# Nanobody designs against a Corynebacterium DUF4240 family protein

Target sequence: MKDVFARFIALEDAIEDSPILDDYGKFLSNFFRFLENEIAPIAPHPDQMRHLVACARAFVAGNFSAEDLREEWSRYESTCVPNQKDDPHGYHCAIEACWCADIDFLSNNIPETLQDSYTSYILNGLFEITQDLSLCEKLYQYLS

Starting nanobody, numbered sequentially along the chain: EVQLVESGGGLVQAGGSLRLSCVASGIKLMGRRMAWYRQPPGNERDWVATISPFGTPYADSVKGRFTVSRDNAKNTLYLQMNSLEPEDTATYYCWDAVFKIWGQGTLVTVSS

Structure prediction before any mutation:
């Protein structure tokens, strides 16, 4: 119905077909830059989110264990309290950073049949943060 | 085209069970915040349950009897309804929180 839905689907398709996904290390590096530059400044807990991104980077580099990353996620997630005005379930705080603690995602271990669904999962979360395409379009810029 | 299509409704005796399905097209359901609502005859649409990556809250009237789940490979959302009561009689709708899209609904009638 709206141009927004059609543009969302086009961005989804463009990212899914992007050659950057063939170089997963480059994909993750650019994704972490996107989180650090575009998401963390508008997050409820910018410094805590930046710390979590740094932990995810260290995990990918082999310098941080999966167990330690899960502990850091648990710590971050505990700060995601309900905001009755904009986020009554703490959803937006958690969705901003949850990919930084997904071991299968960080390890390039999402089943091939579900990789497009994971792209949609990321874009859905970004769309819910701002209720528009602004973050989704920025992510595409980082990944193209 | 983005569509949600519910199925699995019907007539069931009190105490019985049904499983509703919501098949999505044009969107992928993995990690997507989705919900079930129901509209009893002559009444307003009531929230039943929500599924998200961070939790699956239920309305008090259905806790312990209803379970929401999702099959990412089949792009399908489910509502398992057990210990059905006549008060559960309603048209059941799945709802997409991201684009705020409704399905067409599927009628559940619980007879005593």
């Amino acid at each position: 119905m709206k141009d927004v839905f059609a543009r969302f689907i086009a961005l989804e398709d463009a990212i899914e077909d992007s050659p950057i996904l063939d170089d997963y290390g480059k994909f993750l590096s650019n994704f972490f830059r996107f989180l650090e530059n575009e998401i963390a400044p508008i997050a409820p807990h910018p410094d805590q989110m930046r710390h979590l991104v740094a932990c995810a980077r260290a995990f990918v580099a082999g310098n941080f264990s999966a167990e330690d990353l899960r502990e850091e996620w648990s710590r971050y997630e505990s700060t995601c309290v309900p905001n009755q005005k904009d986020d009554p379930h703490g959803y937006h705080c958690a969705i901003e950073a949850c990919w930084c603690a997904d071991i299968d995602f960080l390890s390039n271990n999402i089943p091939e049949t579900l990789q497009d669904s994971y792209t949609s999962y990321i874009l859905n979360g970004l769309f819910e943060i701002t209720q528009d395409l602004s973050l989704c379009e920025k992510l595409y810029q980082y990944l193209s | 085209e983005v569509q949600l299509v519910e199925s699995g409704g019907g007539l069931v005796q009190a105490g019985g069970s049904l499983r509703l399905s919501c098949v999505a097209s044009g969107i992928k359901l993995m990690g997507r915040r989705m919900a079930w609502y129901r509209q009893p005859p002559g009444n307003e649409r009531d929230w039943v349950a929500t599924i998200s990556p961070f939790g699956t809250p239920y309305a008090d009237s259905v806790k312990g009897r209803f379970t929401v789940s999702r099959d990412n490979a089949k792009n399908t959302l489910y509502l398992q309804m057990n210990s059905l009561e006549p008060e559960d009689t309603a048209t059941y709708y799945c709802w997409d929180a991201v684009f705020k899209i409704w399905g067409q609904g599927t009628l559940v009638t619980v007879s005593s």

All structures and outcomes here were computed predictions, not laboratory measurements.

## Trial 1: Lys28→Arg, Val98→Pro

The binder's Lys28, in CDR1, lay against target Ser117 and Ser120, and Val98, in CDR3, against Asn124, Phe127 and Glu128. With both changed, predicted binding went down, and the starting design remained the incumbent. No reliable pose emerged. Proline may have constrained CDR3 unfavorably, though neither change was tested alone.

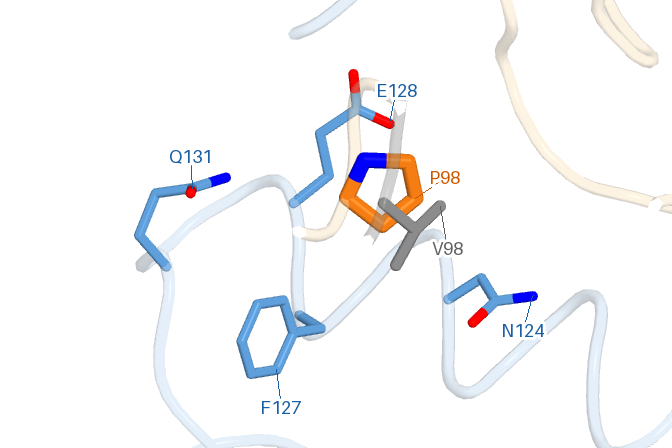
Val98→Pro near target Asn124, Phe127 and Glu128, with the old side chain gray, the new one orange and target residues blue. Here and below, any dashes link polar atoms that lie close in one sampled model; the text goes by what most predictions agree on, which may be fewer bonds.

## Trial 2: Met30→Ile, Gly31→Leu

In CDR1, Met30 touched target Leu114, Ser117 and Tyr118, while Gly31 only grazed Tyr121. The pair likely made a tighter binder, and this design became the incumbent. The pose shifted: Ile30 kept Leu114, Leu31 met Leu114 and Tyr121, and framework Val2 reached target Phe5. Leucine plausibly covered hydrophobic surface that glycine could not, although the two changes shared the credit.

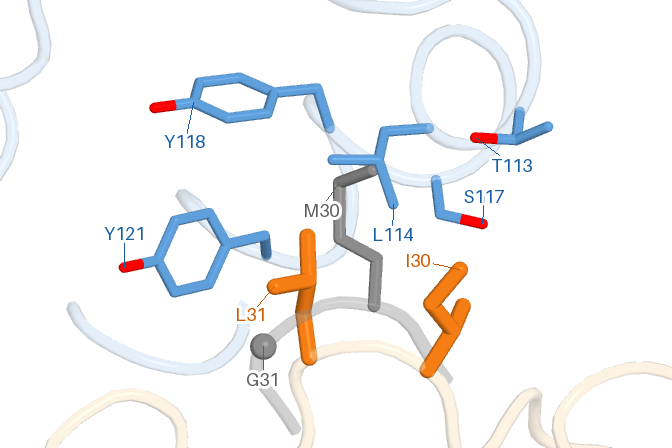
Met30→Ile and Gly31→Leu beside target Leu114, Tyr118 and Tyr121.

## Trial 3: Leu31→Ile, Val98→Met

Leu31 rested on target Leu114 and Tyr121, and Val98 on Asn124, Phe127 and Glu128. The changes rendered the modelled binder far less sticky, and it could not be placed reliably. Both residues stayed hydrophobic, so shape may have mattered: isoleucine branches nearer the backbone than leucine, and methionine is longer than valine.

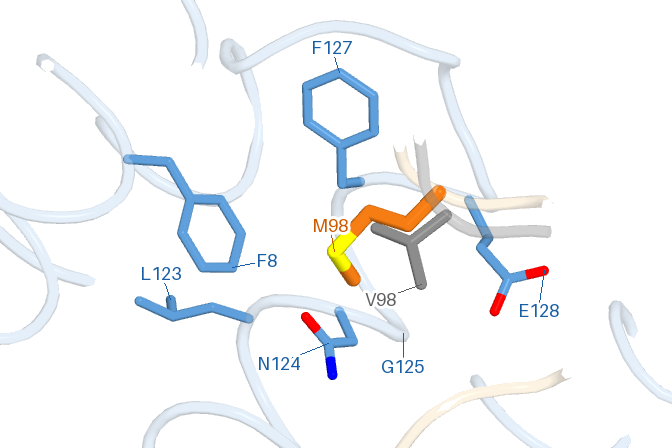
Val98→Met laid onto the earlier pose, near target Asn124, Phe127 and Glu128.

## Trial 4: Arg32→Ser, Phe54→Leu, Lys100→Tyr

Arg32 hydrogen-bonded to target Asn124, CDR2's Phe54 touched Tyr91, Ala94, Ile95 and Cys98, and CDR3's Lys100 met Gln131. The trio was predicted to reduce affinity greatly. Serine probably could not reach Asn124, but without a dependable pose the loss could not be traced to one change.

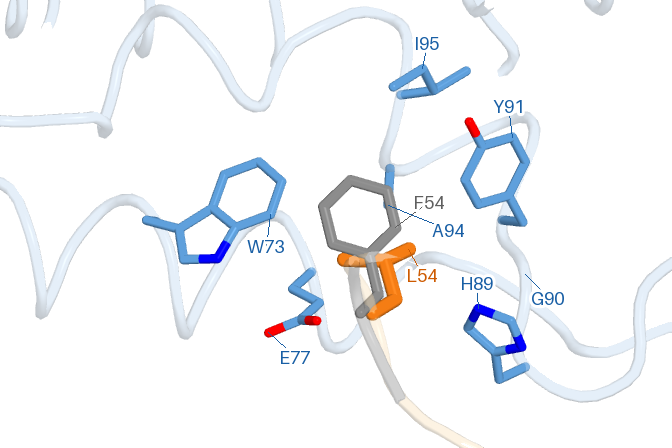
Phe54→Leu laid onto the earlier pose, near target Tyr91, Ala94 and Ile95.

## Trial 5: Pro53→Asn, Gly55→Ser, Phe99→Leu

In CDR2, Pro53 sat against target Tyr121 and Gly55 brushed His89, while CDR3's Phe99 nestled among Phe5, Phe8 and Phe127. Here the changes sharply lowered computed binding, leaving the pose uncertain. Losing an aromatic ring among the target's phenylalanines may have hurt, as may reshaping CDR2.

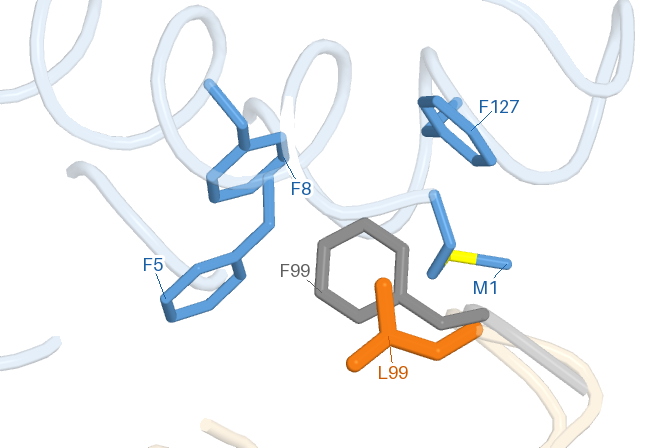
Phe99→Leu laid onto the earlier pose, near target Phe5, Phe8 and Phe127.

## Trial 6: Pro57→Arg, Phe99→Val

Pro57, in CDR2, touched target His89, and Phe99 the same phenylalanine cluster. Predicted binding turned steeply downward, with no trustworthy pose. Valine may have been too small for the cluster, and arginine a poor substitute for a compact ring against histidine.

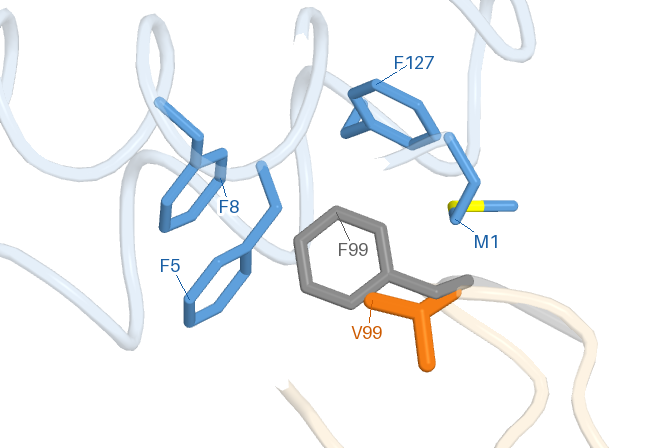
Phe99→Val laid onto the earlier pose, near target Phe5, Phe8 and Phe127.

## Trial 7: Val98→His, Phe99→Ile

These neighboring CDR3 residues both contacted target Phe127. Changing them likely made a much looser binder, whose placement was unresolved. A third aliphatic replacement suggested that position 99 needed its ring, though each had come with other changes, here a bulkier, more polar residue at 98.

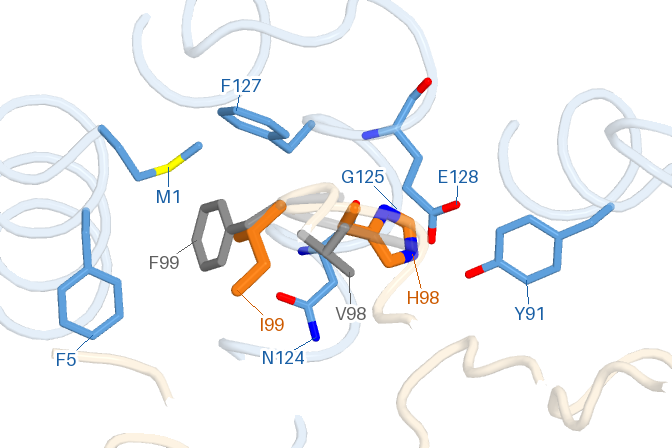
Val98→His and Phe99→Ile laid onto the earlier pose, near target Phe5, Asn124 and Phe127.

## Trial 8: Gly26→Ala, Phe54→Ile, Lys100→Arg

Gly26, in CDR1, skimmed target Phe5, Phe54 covered Tyr91, Ala94, Ile95 and Cys98, and Lys100 touched Gln131. The changes rendered the binder stickier in the prediction, and this design became the incumbent.

Ala26 settled against Phe5, Ile54 kept its predecessor's partners except Ile95, and Arg100 still met Gln131. Elsewhere, binder Ile30 gained target Ser117, and Leu31 gained Ser117 and Tyr118. The added methyl and closer CDR1 seating may have helped, but no change was isolated.

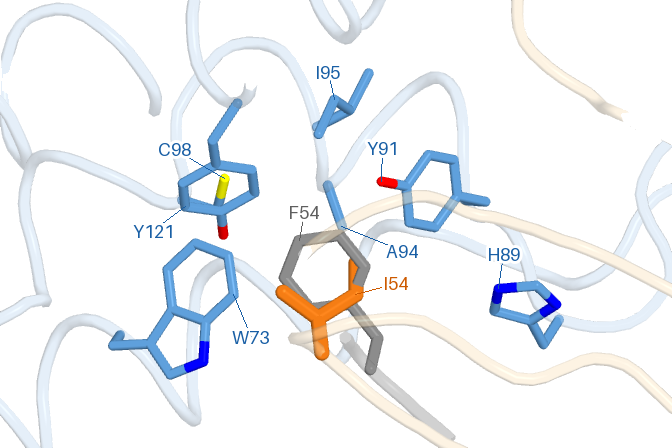
Phe54→Ile beside target Tyr91, Ala94 and Cys98.

## Trial 9: Arg32→Gln, Ile54→Val, Pro57→Arg

Arg32 by now only brushed target Asn124, while Ile54 touched Tyr91, Ala94 and Cys98, and Pro57 met His89. The set was predicted to reduce affinity substantially, and no firm pose was found. Valine may have underfilled its patch, but Pro57→Arg, shared with trial 6, was also suspect.

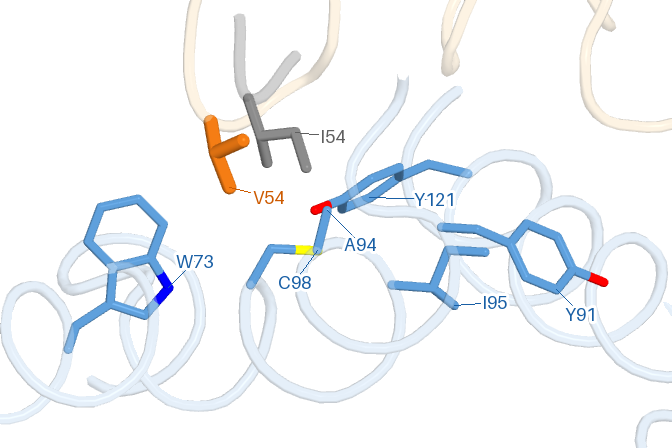
Ile54→Val near target Tyr91, Ala94 and Cys98.

## Trial 10: Ala26→Gly, Arg100→Lys

Ala26 rested on target Phe5, and Arg100 on Gln131. Here restoring the starting residues lowered predicted binding. Lys100 still touched Gln131, whereas Gly26 made no lasting contact. That pointed to the alanine methyl as useful against the aromatic ring, without excluding a contribution from arginine.

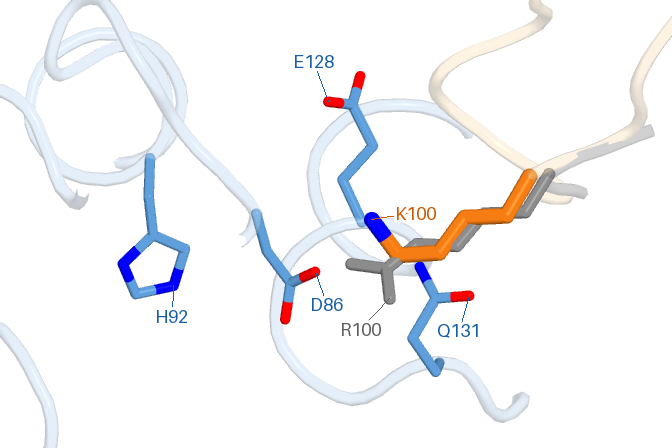
Arg100→Lys near target Glu128 and Gln131.

## Trial 11: Ala26→Gly, Pro53→Phe, Arg100→Lys

The same reversions, at the contacts with target Phe5 and Gln131, came with a change to Pro53, which lay against Tyr121. The computed direction of binding was strongly downward.

Gly26 again lost Phe5, Lys100 kept Gln131 and Phe53 still touched Tyr121. However, binder Ile54 lost target Ala94, and Phe99 lost Met1. Only Pro53→Phe distinguished this from trial 10, so it probably caused the extra loss, perhaps by removing proline's hold on the shape of CDR2.

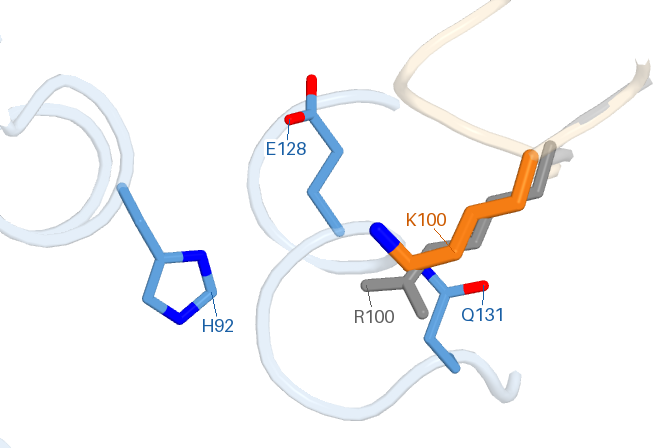
Arg100→Lys near target His92, Glu128 and Gln131.

## Trial 12: Leu31→Gly, Ile54→Phe

Leu31 spanned target Leu114, Ser117, Tyr118 and Tyr121, and Ile54 met Tyr91, Ala94 and Cys98. These reversions likely made a far looser binder, with no credible pose. Phe54 had served in earlier incumbents, so leucine's removal seemed the likelier cause, especially with Met30 no longer there to cover Tyr118.

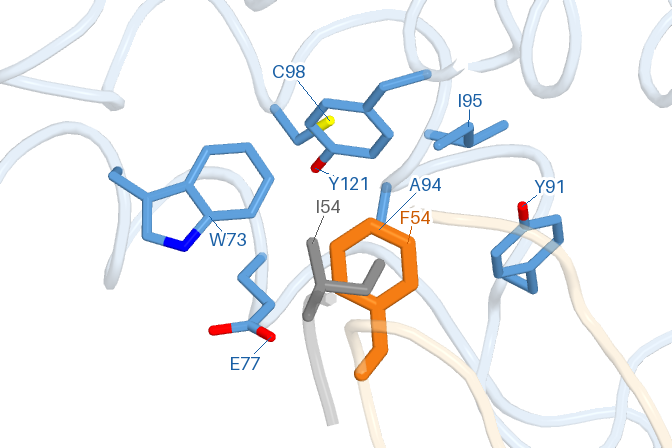
Ile54→Phe near target Tyr91, Ala94, Ile95 and Cys98.

## Trial 13: Arg32→Met, Pro53→Phe

Arg32 lightly touched target Asn124, and Pro53 sat against Tyr121. The pair rendered the modelled binder much less sticky and left its position undetermined. This fitted the apparent preference for proline at 53, while methionine's role remained unclear.

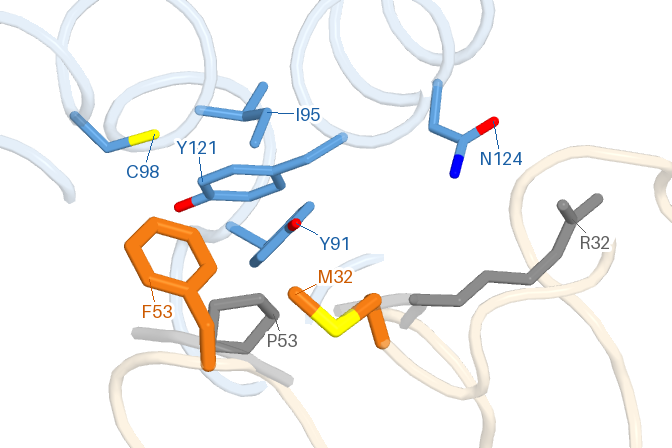
Pro53→Phe and Arg32→Met laid onto the earlier pose, near target Tyr121 and Asn124.

## Trial 14: Ile30→Ser, Leu31→Ser

Both binder residues touched target Leu114 and Ser117, with Leu31 extending to Tyr118 and Tyr121. The serines were predicted to reduce affinity severely, and no convincing pose resulted. Small polar side chains presumably left this largely hydrophobic helix face uncovered.

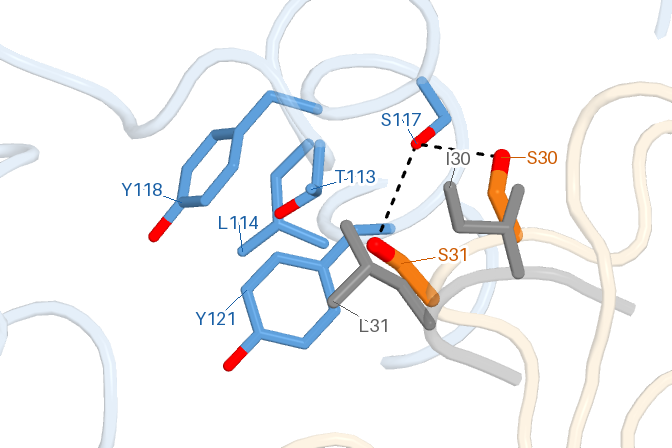
Ile30→Ser and Leu31→Ser near target Leu114, Tyr118 and Tyr121.

## Trial 15: Ile30→Leu, Arg33→Lys

Ile30 touched target Leu114 and Ser117. Arg33, also in CDR1, lay against Tyr91, hydrogen-bonded to His92 and formed a salt bridge with Glu128. Here the changes greatly lowered expected binding.

Leu30 kept the same partners, and binder Arg32 regained its hydrogen bond to target Asn124. Lys33 retained the salt bridge but lost Tyr91 and His92. Charge alone was apparently insufficient, since lysine lacks arginine's flat group of hydrogen-bond donors, although Leu30 may also have contributed.

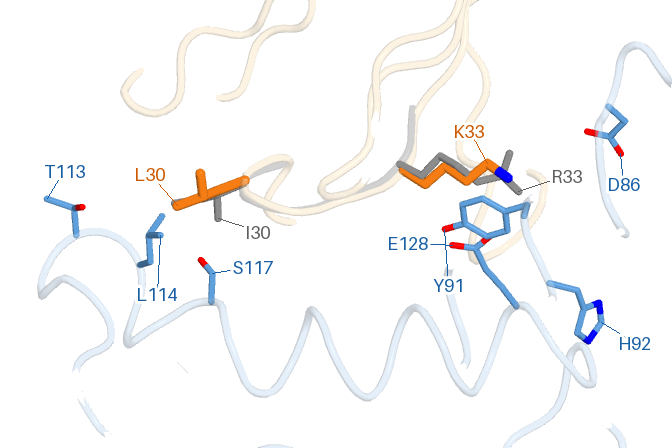
Arg33→Lys and Ile30→Leu, with target Tyr91, His92, Leu114 and Glu128.

## Final design

The best design came from trial 8 and carried Gly26→Ala, Met30→Ile, Gly31→Leu, Phe54→Ile and Lys100→Arg. It had a confidently modelled interface and was predicted to bind far better than the start.

Final sequence: EVQLVESGGGLVQAGGSLRLSCVASAIKLILRRMAWYRQPPGNERDWVATISPIGTPYADSVKGRFTVSRDNAKNTLYLQMNSLEPEDTATYYCWDAVFRIWGQGTLVTVSS

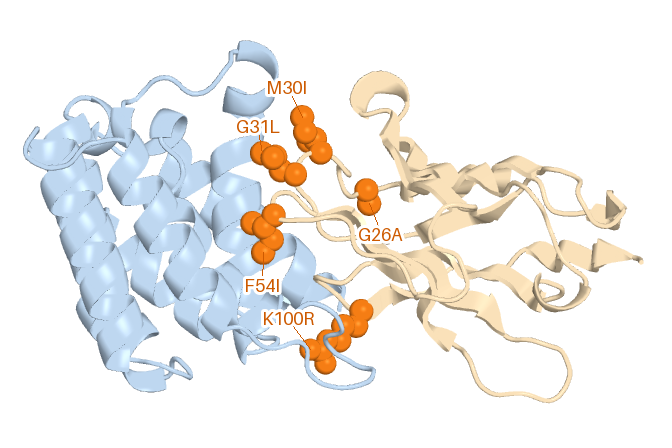
The final complex, with the target pale blue, the binder pale orange and side chains differing from the start as orange spheres.

## What the predictions favored

The predictions favored hydrophobic side chains of particular shapes. Binder Ile30 and Leu31 covered the target helix from Leu114 to Tyr121, while Pro53 met Tyr121 and Ile54 met Tyr91, Ala94 and Cys98. Compact Val98 and aromatic Phe99 shared Phe127, and Phe99, Ala26 and Val2 gathered around Phe5. Binder Trp47 touched target Pro88, and Thr50 and Pro57 touched His89.

Among polar contacts, the predictions favored arginine at 33, which engaged target Tyr91, His92 and Glu128 together. Target Gln131 took a backbone hydrogen bond from Val98 and touched either basic residue at 100.

Designs fared worse with small or polar residues at 30 and 31, aliphatic residues at 99, lysine at 33, or replacements for Arg32, Pro53, Pro57 or Val98. Most of these preferences were inferred from combined changes, and only Pro53→Phe could be separated from its companions.